Mutating a nanobody against the Megasphaera elsdenii electron transport complex

The target, possibly a single domain of the complex: MTGKVAEATEPKYAHIKCRGGNGIAKLAYEYKGIHDCAAAKIVQQGPKFCKFGCLGFGNCTRACPFGAMSMGENGLPVVNKTLCTGCGKCASVCPNHVIELLPVSAKVSISCSSKDFGAPAMKNCKALCLGCGSCMRNCSHQEEGAIKIIDHLAVVNQDICHNCDNATCLTKCPTGAINEMIKGSFKKEENVG

The starting nanobody: QVQLQESGGGLVQPGGSLRLSCSASGSSFIYLSMGWYRQALGKQRELVANINIDGRTDYIDSVKGRFTISRDNAKNMVYLQMNSLKPEDTAVYFCNAFVLDLESPHDVYEYWGQGTQVTVSS

Here is the predicted structure of the unmutated complex.
Amino acid sequence: MTGKVAEATEPKYAHIKCRGGNGIAKLAYEYKGIHDCAAAKIVQQGPKFCKFGCLGFGNCTRACPFGAMSMGENGLPVVNKTLCTGCGKCASVCPNHVIELLPVSAKVSISCSSKDFGAPAMKNCKALCLGCGSCMRNCSHQEEGAIKIIDHLAVVNQDICHNCDNATCLTKCPTGAINEMIKGSFKKEENVG
Amino acid sequence: QVQLQESGGGLVQPGGSLRLSCSASGSSFIYLSMGWYRQALGKQRELVANINIDGRTDYIDSVKGRFTISRDNAKNMVYLQMNSLKPEDTAVYFCNAFVLDLESPHDVYEYWGQGTQVTVSS
Repeated sequence: MTGKVAEATEPKYAHIKCRGGNGIAKLAYEYKGIHDCAAAKIVQQGPKFCKFGCLGFGNCTRACPFGAMSMGENGLPVVNKTLCTGCGKCASVCPNHVIELLPVSAKVSISCSSKDFGAPAMKNCKALCLGCGSCMRNCSHQEEGAIKIIDHLAVVNQDICHNCDNATCLTKCPTGAINEMIKGSFKKEENVG
Repeated sequence: QVQLQESGGGLVQPGGSLRLSCSASGSSFIYLSMGWYRQALGKQRELVANINIDGRTDYIDSVKGRFTISRDNAKNMVYLQMNSLKPEDTAVYFCNAFVLDLESPHDVYEYWGQGTQVTVSS
């Protein structure tokens, strides 16, 4: 008689779902208040035209108990996957909820939280997901539902994409909102002979 | 409807340089990403370099440090500066673009140029 043996869940890390940093996400105004994401959001939902993306004031980095996050030169947080424990503290303090816990084995993911759609959304940010569906239509695992468009935003099913060896979505995303998360995951080496 | 026109291909000696240009024609479009692919005889078309509207670039490893992609958003031009050319760079080079049509603003279209031959003598 055997009980079920539970496998440990795969380790996760904090993934930042925004690429709308300095010069990429258009500002609606110059914010002069307290450098805190929650405070900035209270003022007209933040200074960026995009109301879904990173506010840029580093609440997540100050909340991290492991020193795994810092603000990059482009005004967006950068996560050190080696130091990140996947604890979720950063996600809990983000007022725009742009931080998700992603499995460390994830090969691709979406780096955008925008629910704006099509050409009008380009006025807000140069790096957003347009909701166009190009990644989904060109996906080799389309029948399995590897990528879906939900609320004008690409959503990647990591359970399906875990086994993908040919990520056409990376070359078919016209803004680069879908990114390779592990460099070299899809390189092929060809032998002569 | 968008038309992409490549120029700047030709014959060059190893170690030489070429600059490819691609002109995108058409009004009422936003050019999201523009890039260069190449196809050598008997091989599949492969990405060489891509540049998004936000300025982010991507290159295949074999051309990093030798090729530079750039774009002029005001003129809807994309350029590929190819330095230190090698015989293995010989291929037809194709301009590629993803565009939004402002008159159909939820649809993204992919366009290709006719290609320009680059030959590096061996």

The site combines nonpolar target residues (Ala119, Met122, Leu130, Pro174) with basic ones (Arg19, Lys126, Lys172). The nanobody reaches it with all three CDRs. Numbering runs sequentially along each chain, not by an antibody scheme. Every structure and binding effect here is a computational prediction, not a measurement. The baseline is the best design so far.

1. I30E/D54M/D58Y. Ile30 grazes target Met122, Asp54 salt-bridges target Arg19, and Asp58 has no steady partner. Predicted binding surpasses the starting design's, making this the baseline. The pose shifts: Glu30 brushes target Lys126, Met54 packs against Ile24 and Lys126, and Tyr58 covers Leu170, Thr171 and Phe186. Added nonpolar contact may outweigh the lost salt bridge, though no single mutation can be credited.

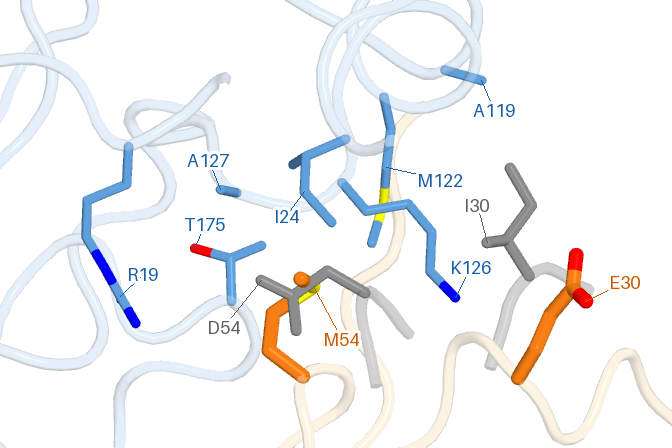
D54M and I30E near target Arg19, Ile24 and Lys126, with old side chains gray, new ones orange and target residues blue. Dashes in these pictures mark polar contacts in a single prediction; a bond that most other predictions lack is treated as absent in the text.

2. N52H/Y59K/F98R. Asn52 rests on target Pro174, Tyr59 skims Phe186 and Lys187, and Phe98 lies against Ser134, Lys172 and Pro174. Carrying these, the binder is predicted to bind far worse than the baseline. No reliable pose emerges, so I can only guess that positive charges beside target lysines are unwelcome.

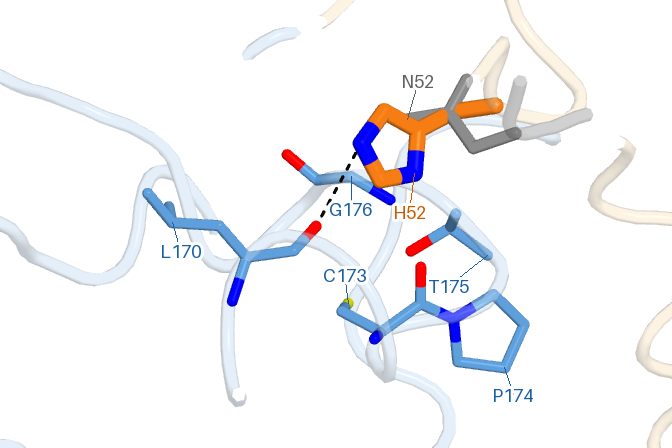
N52H beside target Cys173, Pro174 and Thr175.

3. R56N/Y58M/F98G. Arg56 pairs with target Glu180, Tyr58 covers the Leu170/Thr171/Phe186 patch, and Phe98 contacts Ser134, Lys172 and Pro174. The way I see it, this is a large predicted loss. In a shifted pose, Asn56 only grazes target Arg19, Met58 misses Thr171, and Gly98 holds nothing steadily. Giving up a salt bridge and two rings together probably costs too much.

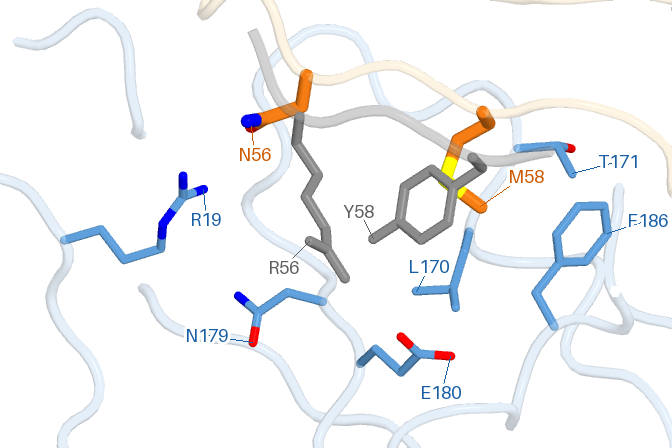
Y58M and R56N with target Arg19, Leu170, Glu180 and Phe186.

4. F98L/H106P. In CDR3, Phe98 still meets target Ser134, Lys172 and Pro174, while His106 barely reaches Cys132 and Arg137. This mutant is expected to bind much more avidly and becomes the baseline. Leu98 keeps only target Lys172, Pro106 packs against Cys132, and binder Asp107 gains a salt bridge to target Arg137. Proline may brace the loop, or leucine may fit better; the two are not separated.

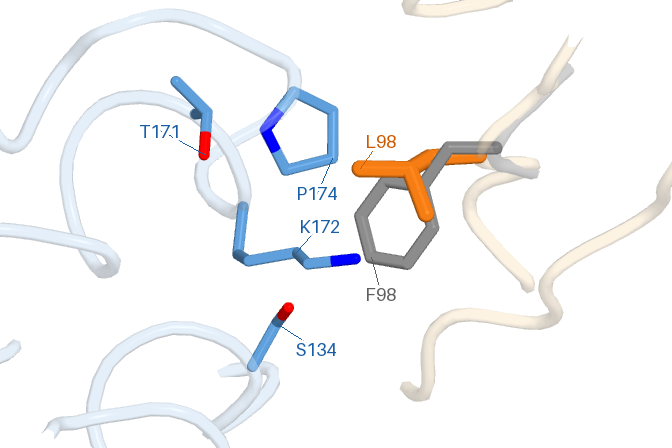
F98L with target Ser134, Lys172 and Pro174.

5. Y59S. Tyr59 makes only glancing contact with target Phe186. Given this mutation, the binder will likely bind worse, as modelled. Ser59 has no steady partner. So small a contact change explains little, though the ring might support CDR2.

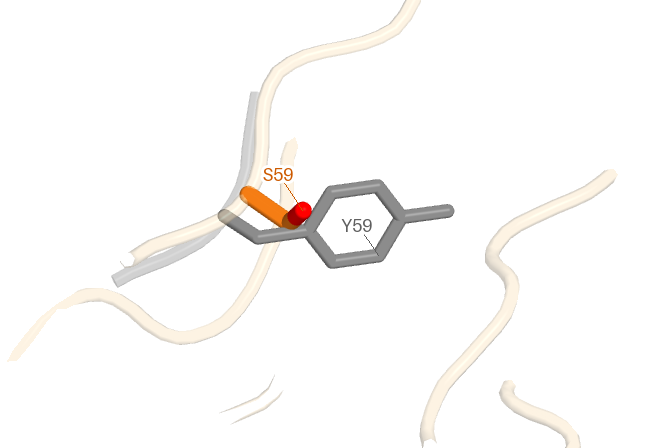
Y59S, with no target residue near enough to draw.

6. M54Y/Y58F. Met54 sits against target Ile24, Lys126 and Ala127, and Tyr58 against Leu170, Thr171, Glu180 and Phe186. Computed binding trails the baseline's by a wide margin. The pose moves, Tyr54 lies on target Met122, Lys126 and Thr175, and Phe58 just brushes Glu180 and Phe186. Perhaps a rigid ring cannot settle where flexible methionine does, but either mutation could be responsible.

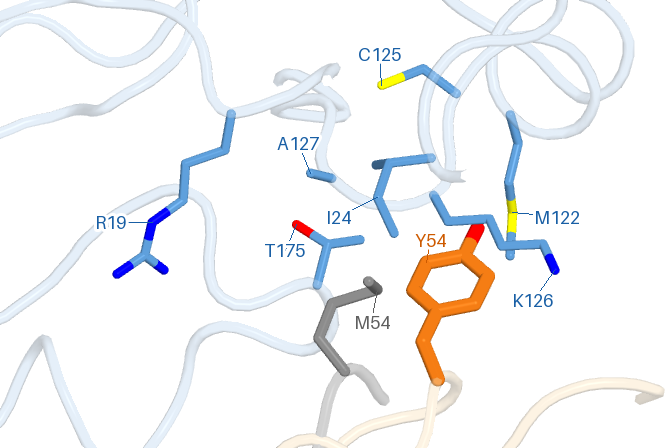
M54Y among target Ile24, Met122, Lys126 and Thr175.

7. L98M/V108I. Leu98 touches target Lys172, and Val108 touches Cys132, Ser134 and Pro174. With both mutations, the binder is predicted to bind far worse. Met98 adds target Pro174, Ile108 trades Pro174 for Arg137, and CDR2 contacts rearrange. Both changes look conservative, so I suspect this region has little room for longer side chains.

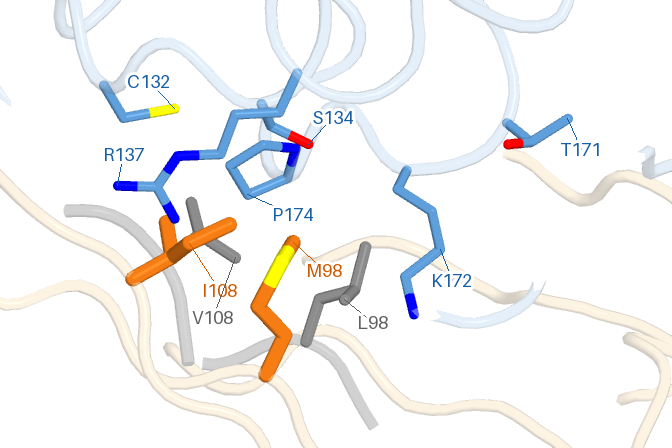
V108I and L98M with target Cys132, Arg137, Lys172 and Pro174.

8. L98Q. Leu98's one partner is target Lys172. I read the prediction as a large loss for binding. Gln98 keeps that contact and hydrogen-bonds to the lysine's backbone, but binder Ile53 leaves target Pro174 and binder Met54 leaves Ala127. The new bond probably cannot repay the desolvation of an amide and the disturbed packing.

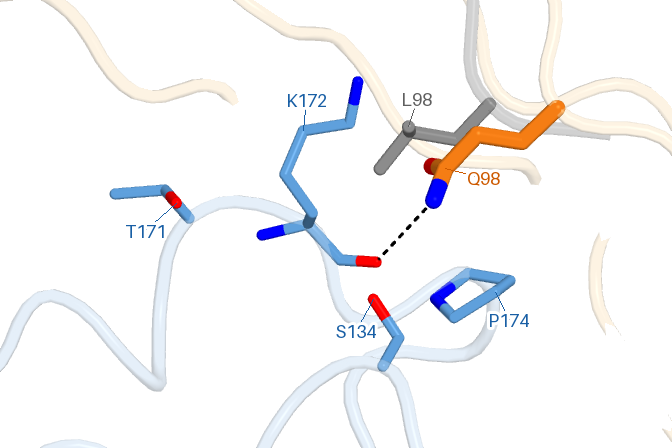
L98Q next to target Thr171, Lys172 and Pro174.

9. I53F. Ile53 packs against target Met122, Pro174 and Thr175, with a backbone-to-backbone hydrogen bond to Pro174. The mutant should bind far less avidly, by prediction. Phe53 keeps those neighbors and adds target Lys126, but the hydrogen bond disappears, and binder Leu100 loses target Cys132. The ring may wedge the backbones apart.

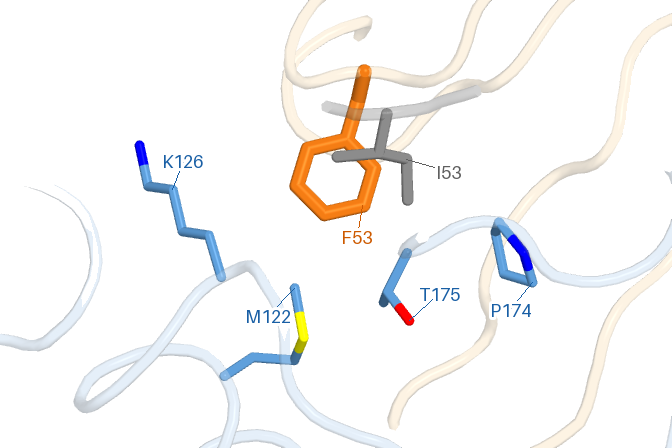
I53F with target Met122, Lys126, Pro174 and Thr175.

10. L102F. Leu102 in CDR3 lies on target Ala119, Met122 and Leu130. With this mutation the binder is expected to bind better, and it becomes the baseline. Phe102 keeps target Ala119 and Met122 but not Leu130, and binder Ile53 comes off Met122. The contacts do not explain the gain, although a flat ring may suit this helical surface.

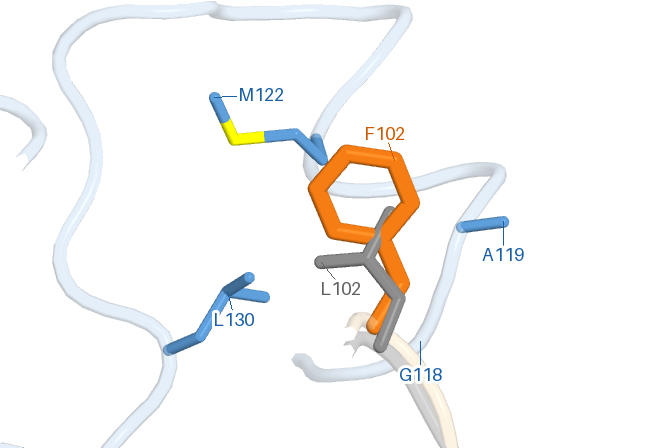
L102F by target Ala119, Met122 and Leu130.

11. P106L/D107N. Pro106 packs against target Leu130 and Cys132, and Asp107 salt-bridges Arg137. Predicted binding falls far behind the baseline's. Leu106 only skims target Gly131 and Cys132, and Asn107 has no lasting contact. Losing the proline's rigidity, the charge pair or both could account for it.

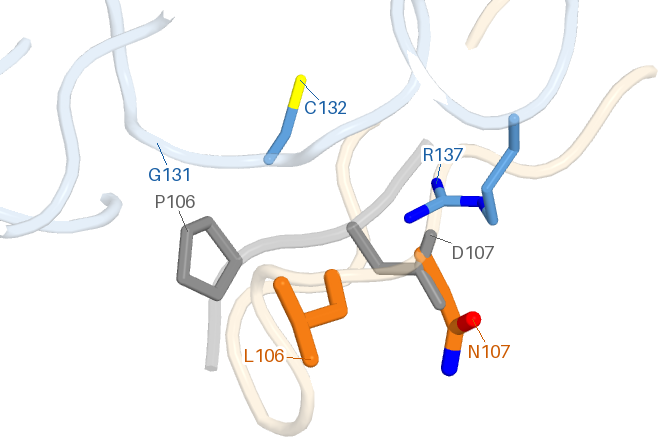
P106L and D107N near target Gly131, Cys132 and Arg137, with the old binder overlaid on the new pose.

12. M54Q. Met54 contacts target Ile24, Lys126 and Ala127. Carrying glutamine, the binder is computed to bind much worse. Gln54 hydrogen-bonds to the target backbone at Lys126 and Thr175 but lets go of Ile24, and binder Arg56 ends up near the like-charged target Arg19. The side chains are similar in size, so methionine's nonpolar character seems to matter.

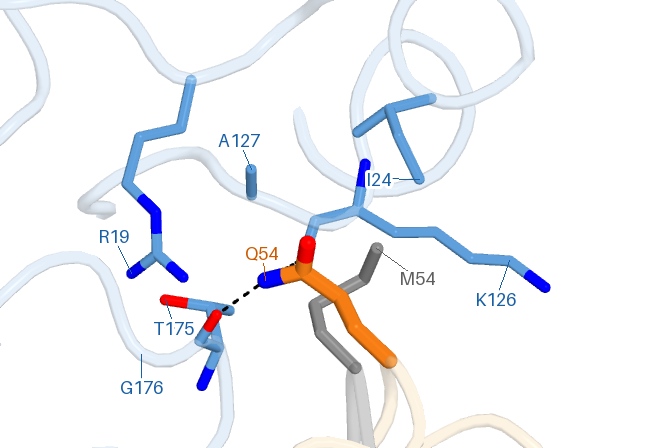
M54Q with target Ile24, Lys126, Ala127 and Thr175.

13. Y58F. Tyr58 spans target Leu170, Thr171, Glu180 and Phe186. To my eye, this is a predicted loss. Phe58 retains only target Leu170 and Thr171, suggesting that the hydroxyl helps seat the ring across the whole patch. The drop is milder than in round 6, hinting that M54Y also hurt there, though the baselines differ.

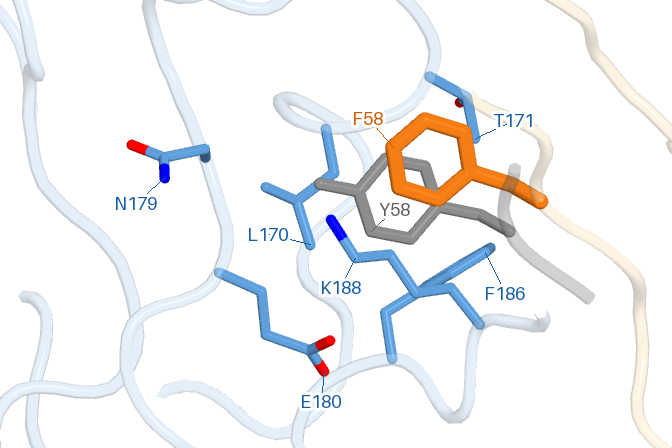
Y58F with target Leu170, Thr171, Glu180 and Phe186.

14. N52S. Asn52 lightly touches the target loop from Cys173 to Gly176. The mutant is expected to bind much less avidly. Ser52 packs against target Thr175, while binder Tyr58 loses target Phe186 and binder Arg56 approaches target Arg19. Asparagine may hold CDR2 in shape, which would make it more important than its faint contacts suggest.

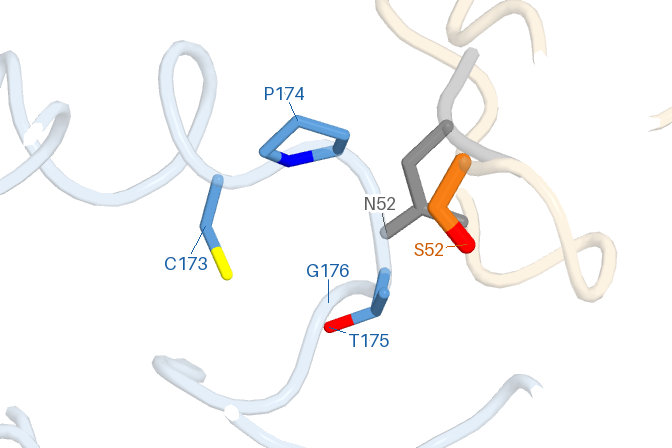
N52S along target Cys173 to Gly176.

15. Y31F/Y58H/L100F. Tyr31 lies on target Met122 and Lys126, Tyr58 on its patch around Leu170, and Leu100 on Met122, Leu130, Cys132 and Pro174. Given all three, the binder will likely bind far worse, as modelled. Phe31 loses target Lys126, His58 keeps only Thr171, and Phe100 adds Thr175 as binder Ile53 loses it. Thinner coverage at 58 and crowding at 100 are both plausible causes.

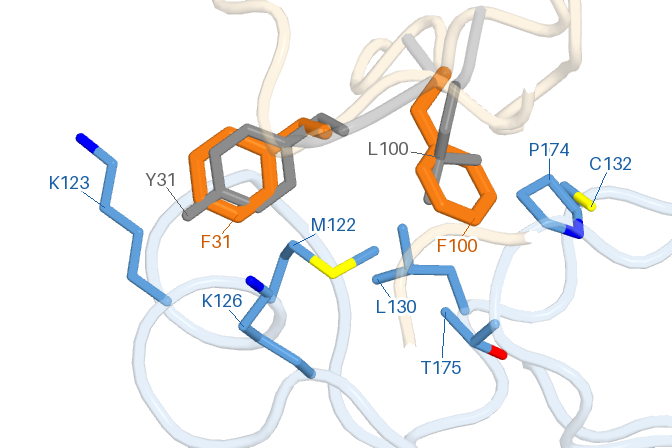
L100F and Y31F with target Met122, Lys126, Leu130 and Pro174.

16. E30S. Glu30 in CDR1 just reaches target Lys126. Predicted binding trails the baseline's. Ser30 makes no steady contact. The acid probably offers a useful attraction to this basic surface even without a salt bridge.

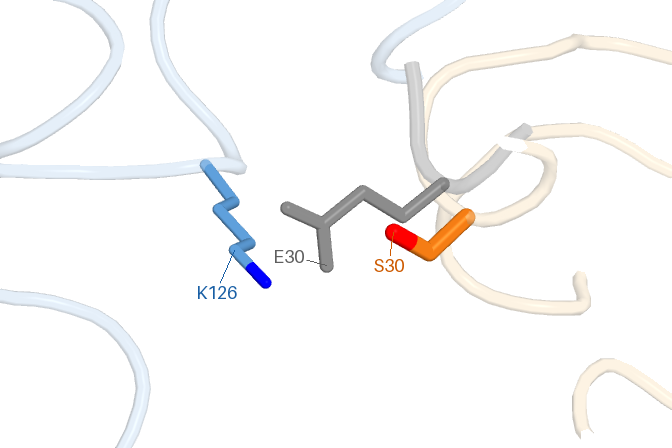
E30S near target Lys126.

17. P106M. Pro106 rests on target Leu130 and Cys132. Carrying methionine, the binder is predicted to bind far worse. Residue 106 loses both contacts and makes a backbone hydrogen bond to target Arg137, while binder Tyr58 loses target Glu180 and Phe186. With Asp107 unchanged this time, the result points to proline itself, probably through the loop shape it imposes.

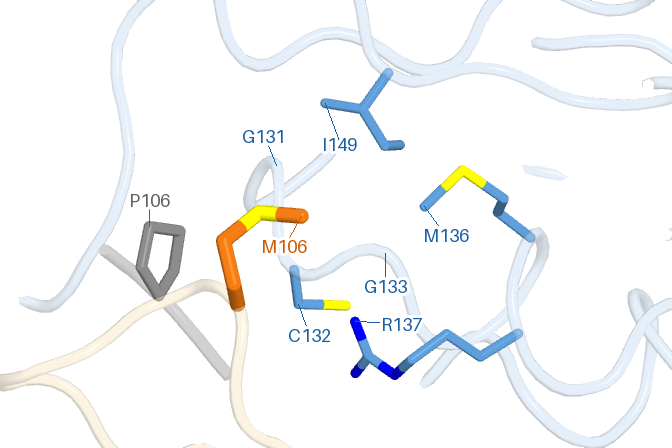
P106M near target Cys132 and Arg137, with the old binder superposed on the new pose.

The best design overall comes from round 10 and carries I30E/D54M/D58Y/F98L/L102F/H106P: QVQLQESGGGLVQPGGSLRLSCSASGSSFEYLSMGWYRQALGKQRELVANINIMGRTYYIDSVKGRFTISRDNAKNMVYLQMNSLKPEDTAVYFCNALVLDFESPPDVYEYWGQGTQVTVSS

Its interface is confidently modelled, and it is predicted to bind far better than the starting nanobody.

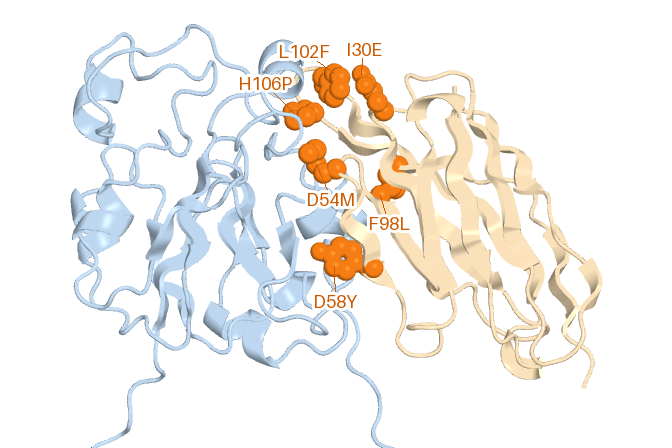
The final complex, with the target pale blue, the binder pale orange and side chains that differ from the start as orange spheres.

So what does this target want? The predictions favor closely fitted nonpolar side chains with a few complementary charges. In CDR2, that means Asn52, Ile53 with its backbone bond to target Pro174, flexible Met54 against target Ile24 and Ala127, and Tyr58, hydroxyl included, across the target's Leu170/Phe186 patch. In CDR3, they favor Leu98 by target Lys172, Phe102 on target Ala119 and Met122, and Pro106 on target Leu130 and Cys132. Binder Leu100 and Val108 complete the packing around target Pro174, though neither is tested alone.

Binder Arg56, Asp107 and Glu110 salt-bridge target Glu180, Arg137 and Lys172, respectively, and the predictions also favor keeping the peripheral Glu30 and Tyr59. They argue against glutamine at 54 or 98, a ring at 53, and replacing Pro106. Be wary, too, of poses that bring binder Arg56 near target Arg19, and of treating an extra hydrogen bond as progress when packing is lost elsewhere.